Mutations in a minibinder against the Pseudobacteroides SipL SPOCS domain-containing protein

Target sequence: MNSEIVLTSILLGSQDNIKSRKVLKGSFVLEEGQMDIYEIRKINAAICDVNDYEDEGTYYASGKVKVTMDYLVEKDCDNVESITYYLPFFLNREDKLEELQLERLSINVLFPRSLEIEAYVISCSCK

Starting binder: MSLEELIEELKENLEKVFKEEVEAELEEDKLIVEFPPGGGINRIIINLEKGKKEIMILQNYNGKKPLSDEIQEKLDEVLDEFVEKYWKQ

All structures and binding effects here are computational predictions, not measurements.

1. N42F and Y61V. Binder N42, on strand 3, only grazes target Q101 and L102. Y61, in a loop, rests against target I47, V50 and L100 and makes a backbone hydrogen bond with L100. If you make both mutations, predicted binding drops sharply, and no reliable complex emerges. Valine may be too short to cover that hydrophobic patch, though F42 could also be responsible. The starting binder remains the running best.

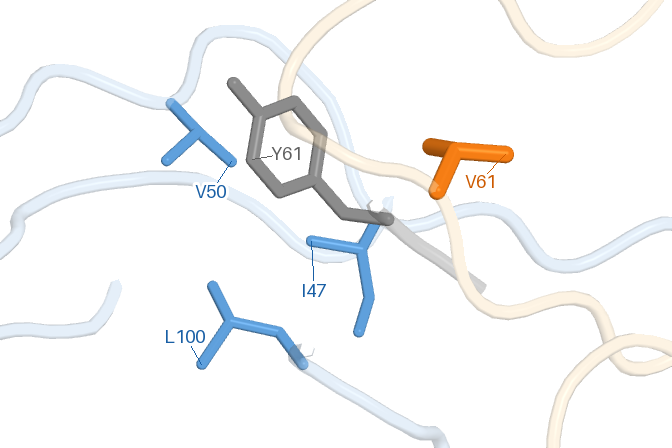
Y61V beside target I47, V50 and L100, with the old side chain in gray, the new one in orange and target residues in blue. Each close-up shows one of several predicted models, with close polar atoms joined by dashes; a bond that most other predictions lack is treated as absent in the text.

2. Q59V and N60E. Binder Q59, on strand 4, hydrogen-bonds to target N44, lies against A46 and pairs its backbone with A45 and I47. Loop residue N60 touches target Q101 and hydrogen-bonds to the L102 backbone. This mutant is predicted to lose much of its affinity, and its placement is uncertain. Both amide side chains disappear, so lost hydrogen bonding is a plausible cause.

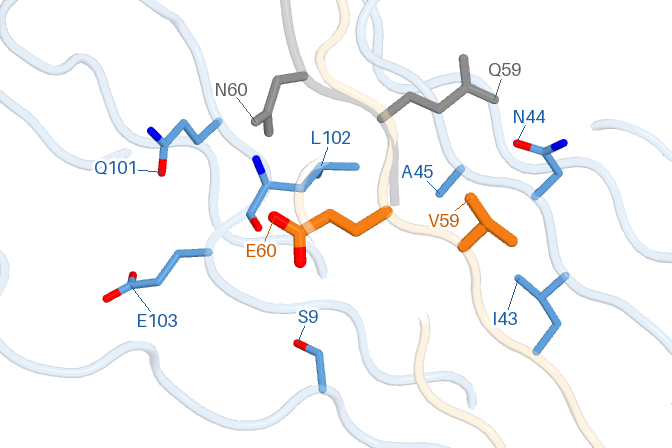
Q59V and N60E near target N44, A45, Q101 and L102.

3. I55L and Q59K. On binder strand 4, I55 pairs its backbone with target R41 and I43 and leans on K42, while Q59 bonds to target N44, A45 and I47. The prediction marks this pair as strongly affinity-lowering, with no dependable binding mode. Leucine favors a strand less than β-branched isoleucine does, and lysine's side chain cannot accept a hydrogen bond as glutamine's can. Either could matter.

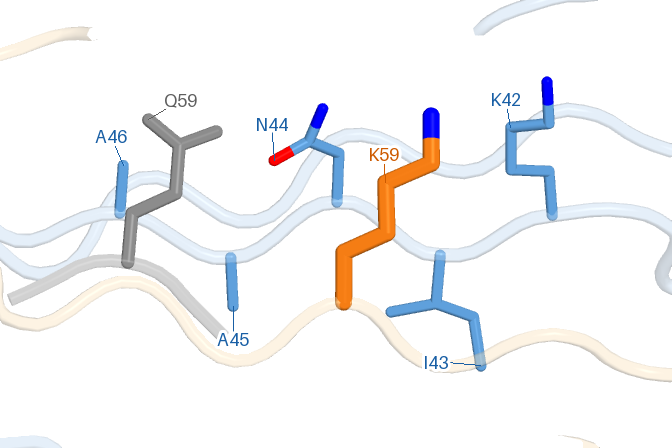
Q59K alongside target residues K42 through A46.

4. R43F and K52R. Binder R43, on strand 3, hydrogen-bonds to the backbone of target E103, and loop residue K52 forms a salt bridge with target E4. The mutant is predicted to be better able to bind, and it becomes the running best. The binder shifts, placing F43 against target L12, while R52 just brushes I5 and V6. Binder K53 now meets target E39, and E54 meets I5 and R41. The Q59 backbone bond to target I47, the Y61 backbone bond to L100 and the D76 salt bridge to K42 are lost. The new hydrophobic contact may outweigh these losses, but neither mutation is tested alone.

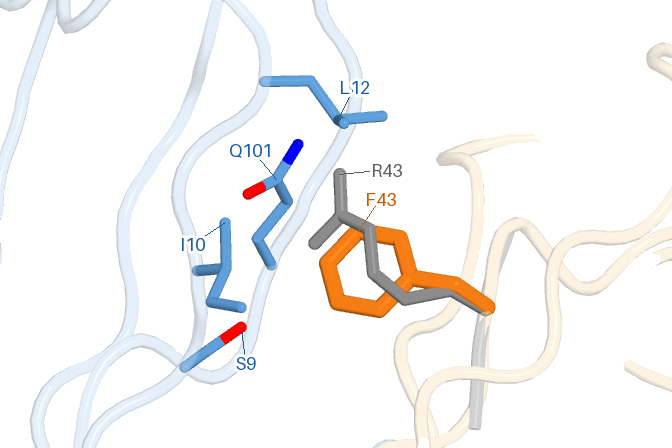
R43F with target S9, I10, L12 and Q101.

5. L58P and L79D. Binder L58, on strand 4, nestles against target L7, L102 and L105, whereas L79 on helix 2 hardly reaches target N44. Relative to the running best, this mutant is predicted to bind far worse, and it has no well-defined docking position. Proline removes a backbone NH and a leucine that seems to suit this patch, while aspartate could destabilize the helix.

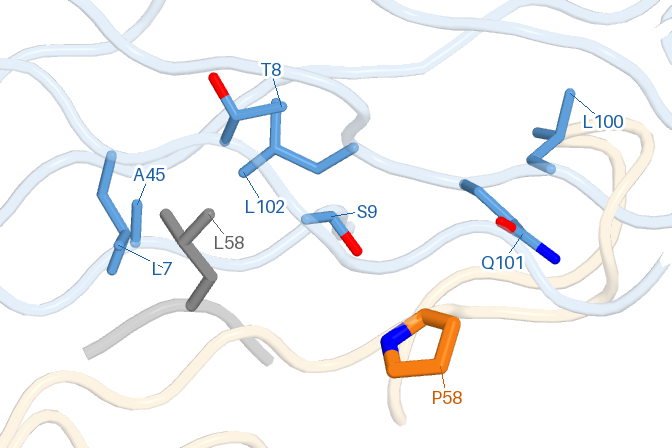
L58P near target L7, A45, L100 and L102.

6. E54P and M56I. Both are on binder strand 4, where E54 lies against target I5, I40 and R41, and M56 reaches target I5, V6, L7, I43 and L105. The predicted call is much reduced binding, with no trustworthy arrangement of the two chains. Proline may distort the pairing strand, and isoleucine may lack methionine's flexible reach.

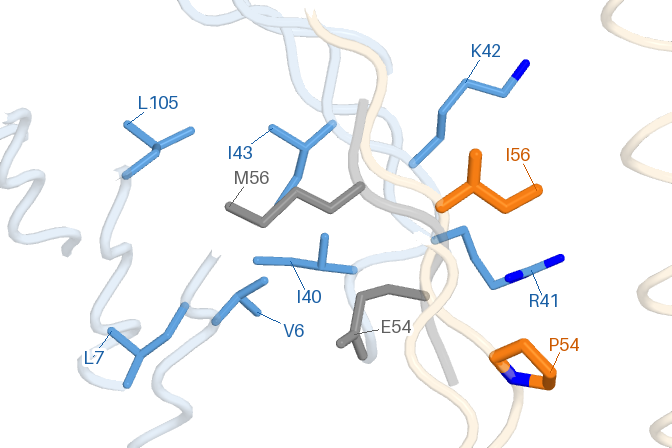
E54P and M56I with target V6, L7, I40, R41, I43 and L105.

7. K53Q and E54K. Binder loop residue K53 touches target E39, and E54 touches target I5, I40 and R41. Make these two changes and computed binding goes down steeply. Q53 only skims target E39, I40 and R41, and K54 retains just I5. Binder M56 also loses target L105, and Y61 loses L100. The original charges may suit their neighbors better, with lysine beside E39 and glutamate beside R41.

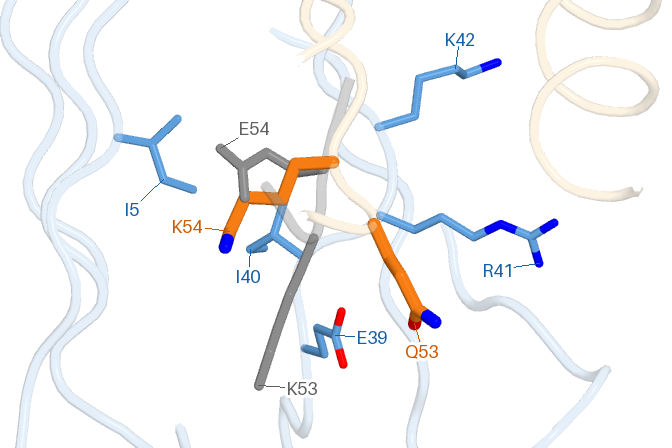
K53Q and E54K near target I5, E39, I40 and R41.

8. K53E and M56F. Binder K53 sits against target E39, and M56 against the hydrophobic group around target L7 and I43. The mutant loses a great deal of predicted affinity, and no convincing complex forms. Glutamate could repel E39, and a rigid ring may fit poorly where methionine can bend.

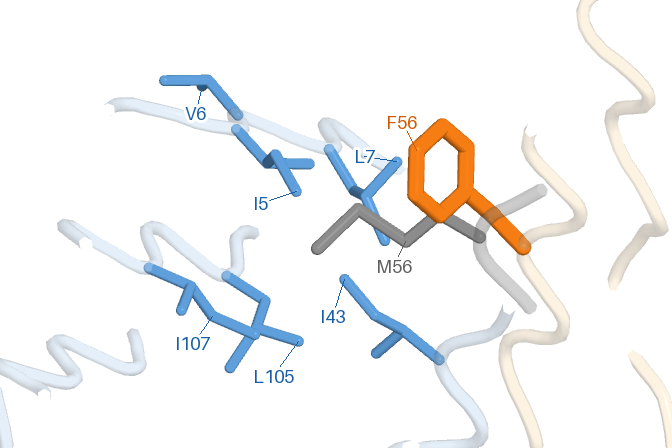
M56F among target I5, V6, L7, I43, L105 and I107.

9. K53R and L58F. Binder K53 contacts target E39, and L58 contacts target L7, L102 and L105. This combination is predicted to be strongly affinity-lowering. The binder moves, bringing R53 against the similarly charged target R41, while F58 touches L102 and R104 but no longer L7 or L105. Binder E54 and M56 both lose target I5. The Y61 backbone bond to target L100 and the D76 salt bridge to K42 return, but apparently cannot make up for the disturbed packing.

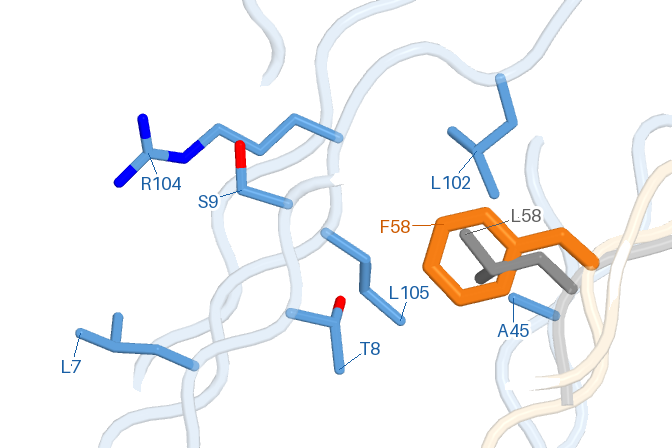
L58F with target L7, L102, R104 and L105.

10. I45F and R52M. Binder I45, on strand 3, rests on target S9, and R52 lightly touches target I5 and V6. These mutations are expected to leave the binder much less able to bind. F45 reaches target S9 and I10, M52 makes no lasting contact, and binder I57 picks up target K42. However, binder Y61 leaves target I47 and L100. That loss may be the cost, although the contacts don't show which mutation causes it.

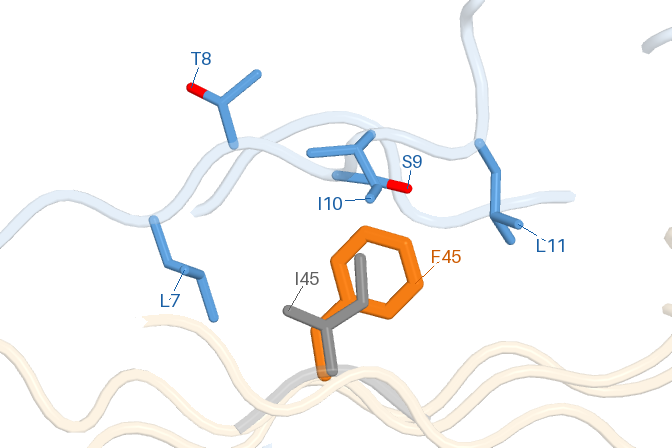
I45F beside target residues L7 through L11.

11. N47Y and E54D. Binder N47, on strand 3, touches target L7, while E54 spans target I5, I40 and R41. Compared with the running best, the mutant is modelled as binding far worse. Y47 keeps L7 and adds a hydrogen bond to the target T8 backbone, but D54 holds only R41. Binder K53 loses target E39, and M56 loses V6 and L105. Since aspartate preserves the charge, side-chain length may matter at 54.

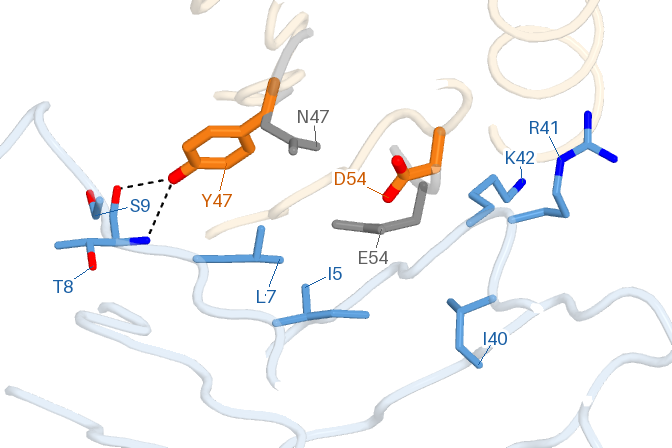
N47Y and E54D near target I5, L7, T8, I40 and R41.

12. E54A and L79A. Binder E54 lies across target I5, I40 and R41, and L79 makes marginal contact with target N44. Here the prediction is greatly reduced binding. A54 touches only I40, and A79 has no persistent target partner. Binder N62 gains target E99, but K53 loses E39 and D76 loses its hydrogen bond to N44. Alanine probably offers too little reach at 54, and it might also loosen the binder's own packing at 79.

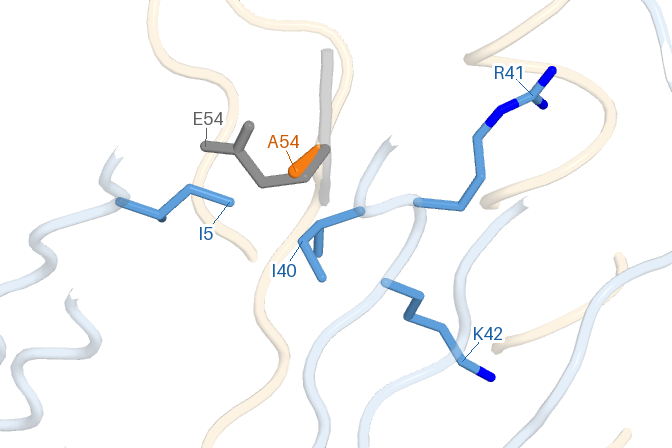
E54A with target I5, I40, R41 and K42.

13. I32M and E54V. Binder I32, on strand 2, touches target I10, and E54 touches target I5, I40 and R41. With both mutations, predicted binding goes down. M32 stays on I10, V54 contacts target I5 and I43, and binder Y61 loses target L100. The drop is milder than with the preceding position 54 mutants, perhaps because valine suits a strand and supplies some hydrophobic contact.

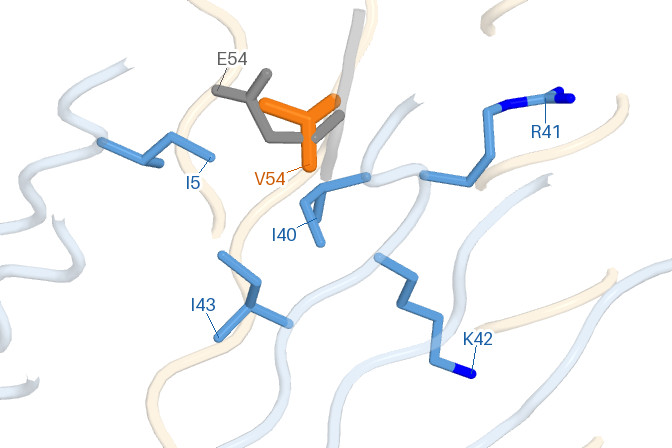
E54V near target I5, I40, R41 and I43.

14. E27A and R52Q. Binder E27, on strand 1, just reaches target I10, and R52 is similarly loose against target I5 and V6. The mutant suffers a large loss of predicted affinity and cannot be placed reliably. Such faint contacts don't explain the result, though R52Q shares with R52M the removal of a positive charge.

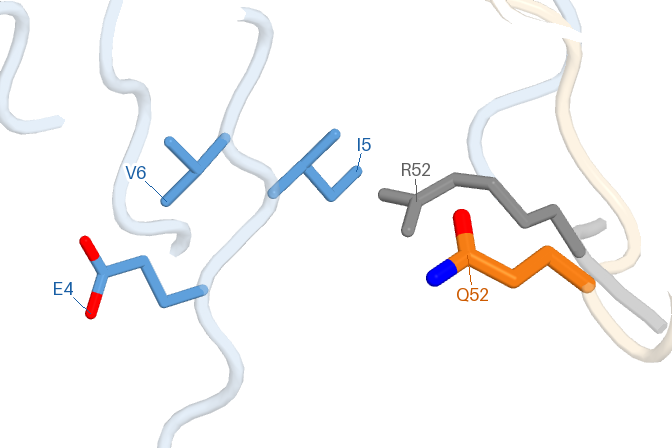
R52Q beside target E4, I5 and V6.

15. I55M and D76E. Binder I55 makes backbone hydrogen bonds with target R41 and I43, and D76 on helix 2 hydrogen-bonds to target N44. The pair is computed to be severely affinity-lowering, leaving the binding mode unresolved. As with I55L, losing β-branching may weaken the strand, but the longer glutamate could also misplace the bond to N44.

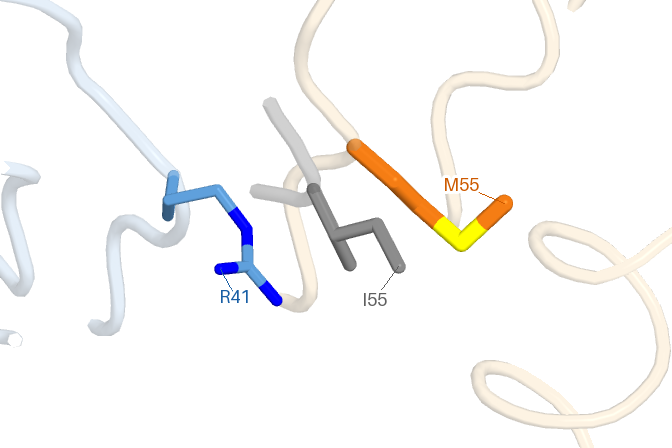
I55M next to target R41.

16. K19G and Q72L. Neither binder K19, in a loop, nor Q72, on helix 2, has a consistent target contact. The mutant is predicted to be better able to bind, and it takes over as the running best, still carrying R43F and K52R. G19 makes no regular contact, and L72 only brushes target N44. As the binder shifts, Q59 recovers its backbone bond to target I47 and I55 settles on K42. Binder K53 leaves target E39 for the like-charged R41, I45 loses S9, and E54 loses its packing on I40. The benefit seems indirect, possibly from better strand pairing, and cannot be assigned to either mutation.

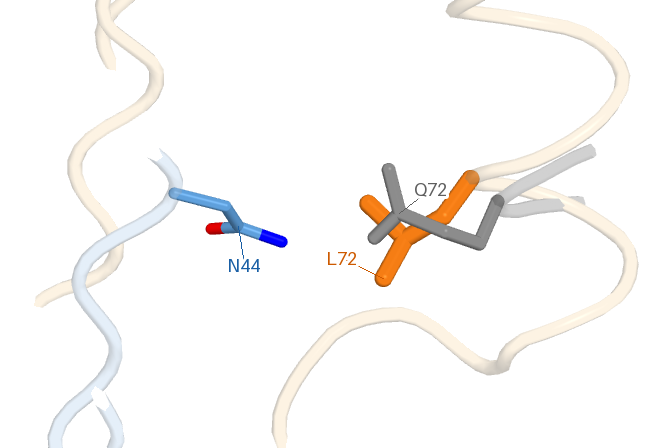
Q72L beside target N44.

17. E54P and M56I, now on this updated background. Binder E54 only grazes target I5, I40 and R41, while M56 rests on target L7 and I43. Relative to the running best, the mutant is predicted to bind far worse. P54 hardly touches R41, and I56 takes over from binder I55 both the backbone bonds to target R41 and I43 and the contact with K42. Binder R52 gains a salt bridge to target E4, and I57 gains T8 and I43. The strand appears to slip by one residue into a less favorable register.

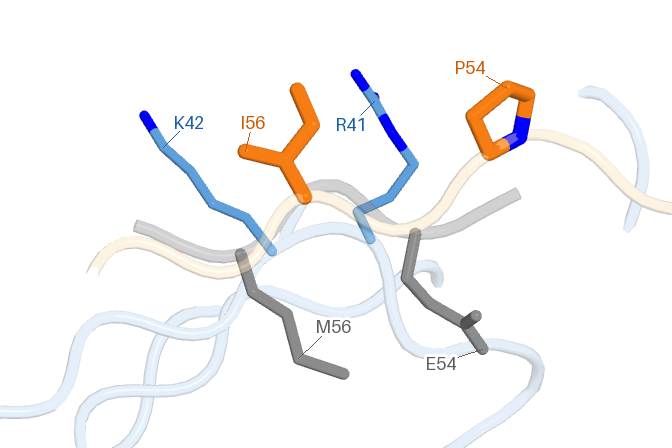
E54P and M56I near target R41 and K42.

The best design overall is mutant 16, which carries K19G, R43F, K52R and Q72L. It has a confidently modelled interface and is predicted to bind far better than the starting binder.

Final binder: MSLEELIEELKENLEKVFGEEVEAELEEDKLIVEFPPGGGINFIIINLEKGRKEIMILQNYNGKKPLSDEILEKLDEVLDEFVEKYWKQ

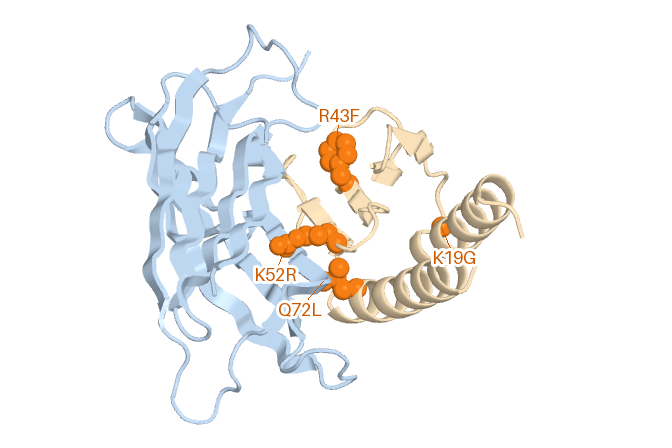
The final complex, with the target in pale blue, the binder in pale orange and the mutated side chains as orange spheres.

For this target, the predictions favor a binder strand that pairs with the backbone from R41 to I47, here through binder I55, I57 and Q59. They favor β-branched isoleucine at 55 and amide side chains at 59 and 60, which hydrogen-bond to target N44 and the L102 backbone. Flexible methionine at 56 and leucine at 58 appear to suit the hydrophobic surface of target L7, I43 and L102. Binder Y61 supplies a large aromatic side chain for target I47, V50, L97 and L100. Around the edges, binder F43 ends up on target L11, P66 rests on C48, and the acidic D76 and D80 form salt bridges with K42.

The predictions argue against proline in the pairing strand, phenylalanine at 56 or 58, and a small side chain at 61. They also favor keeping K53, E54 and a positive charge at 52, even though these residues make little favorable contact in the final model. Every mutant changes two positions, so each single-residue preference remains an inference.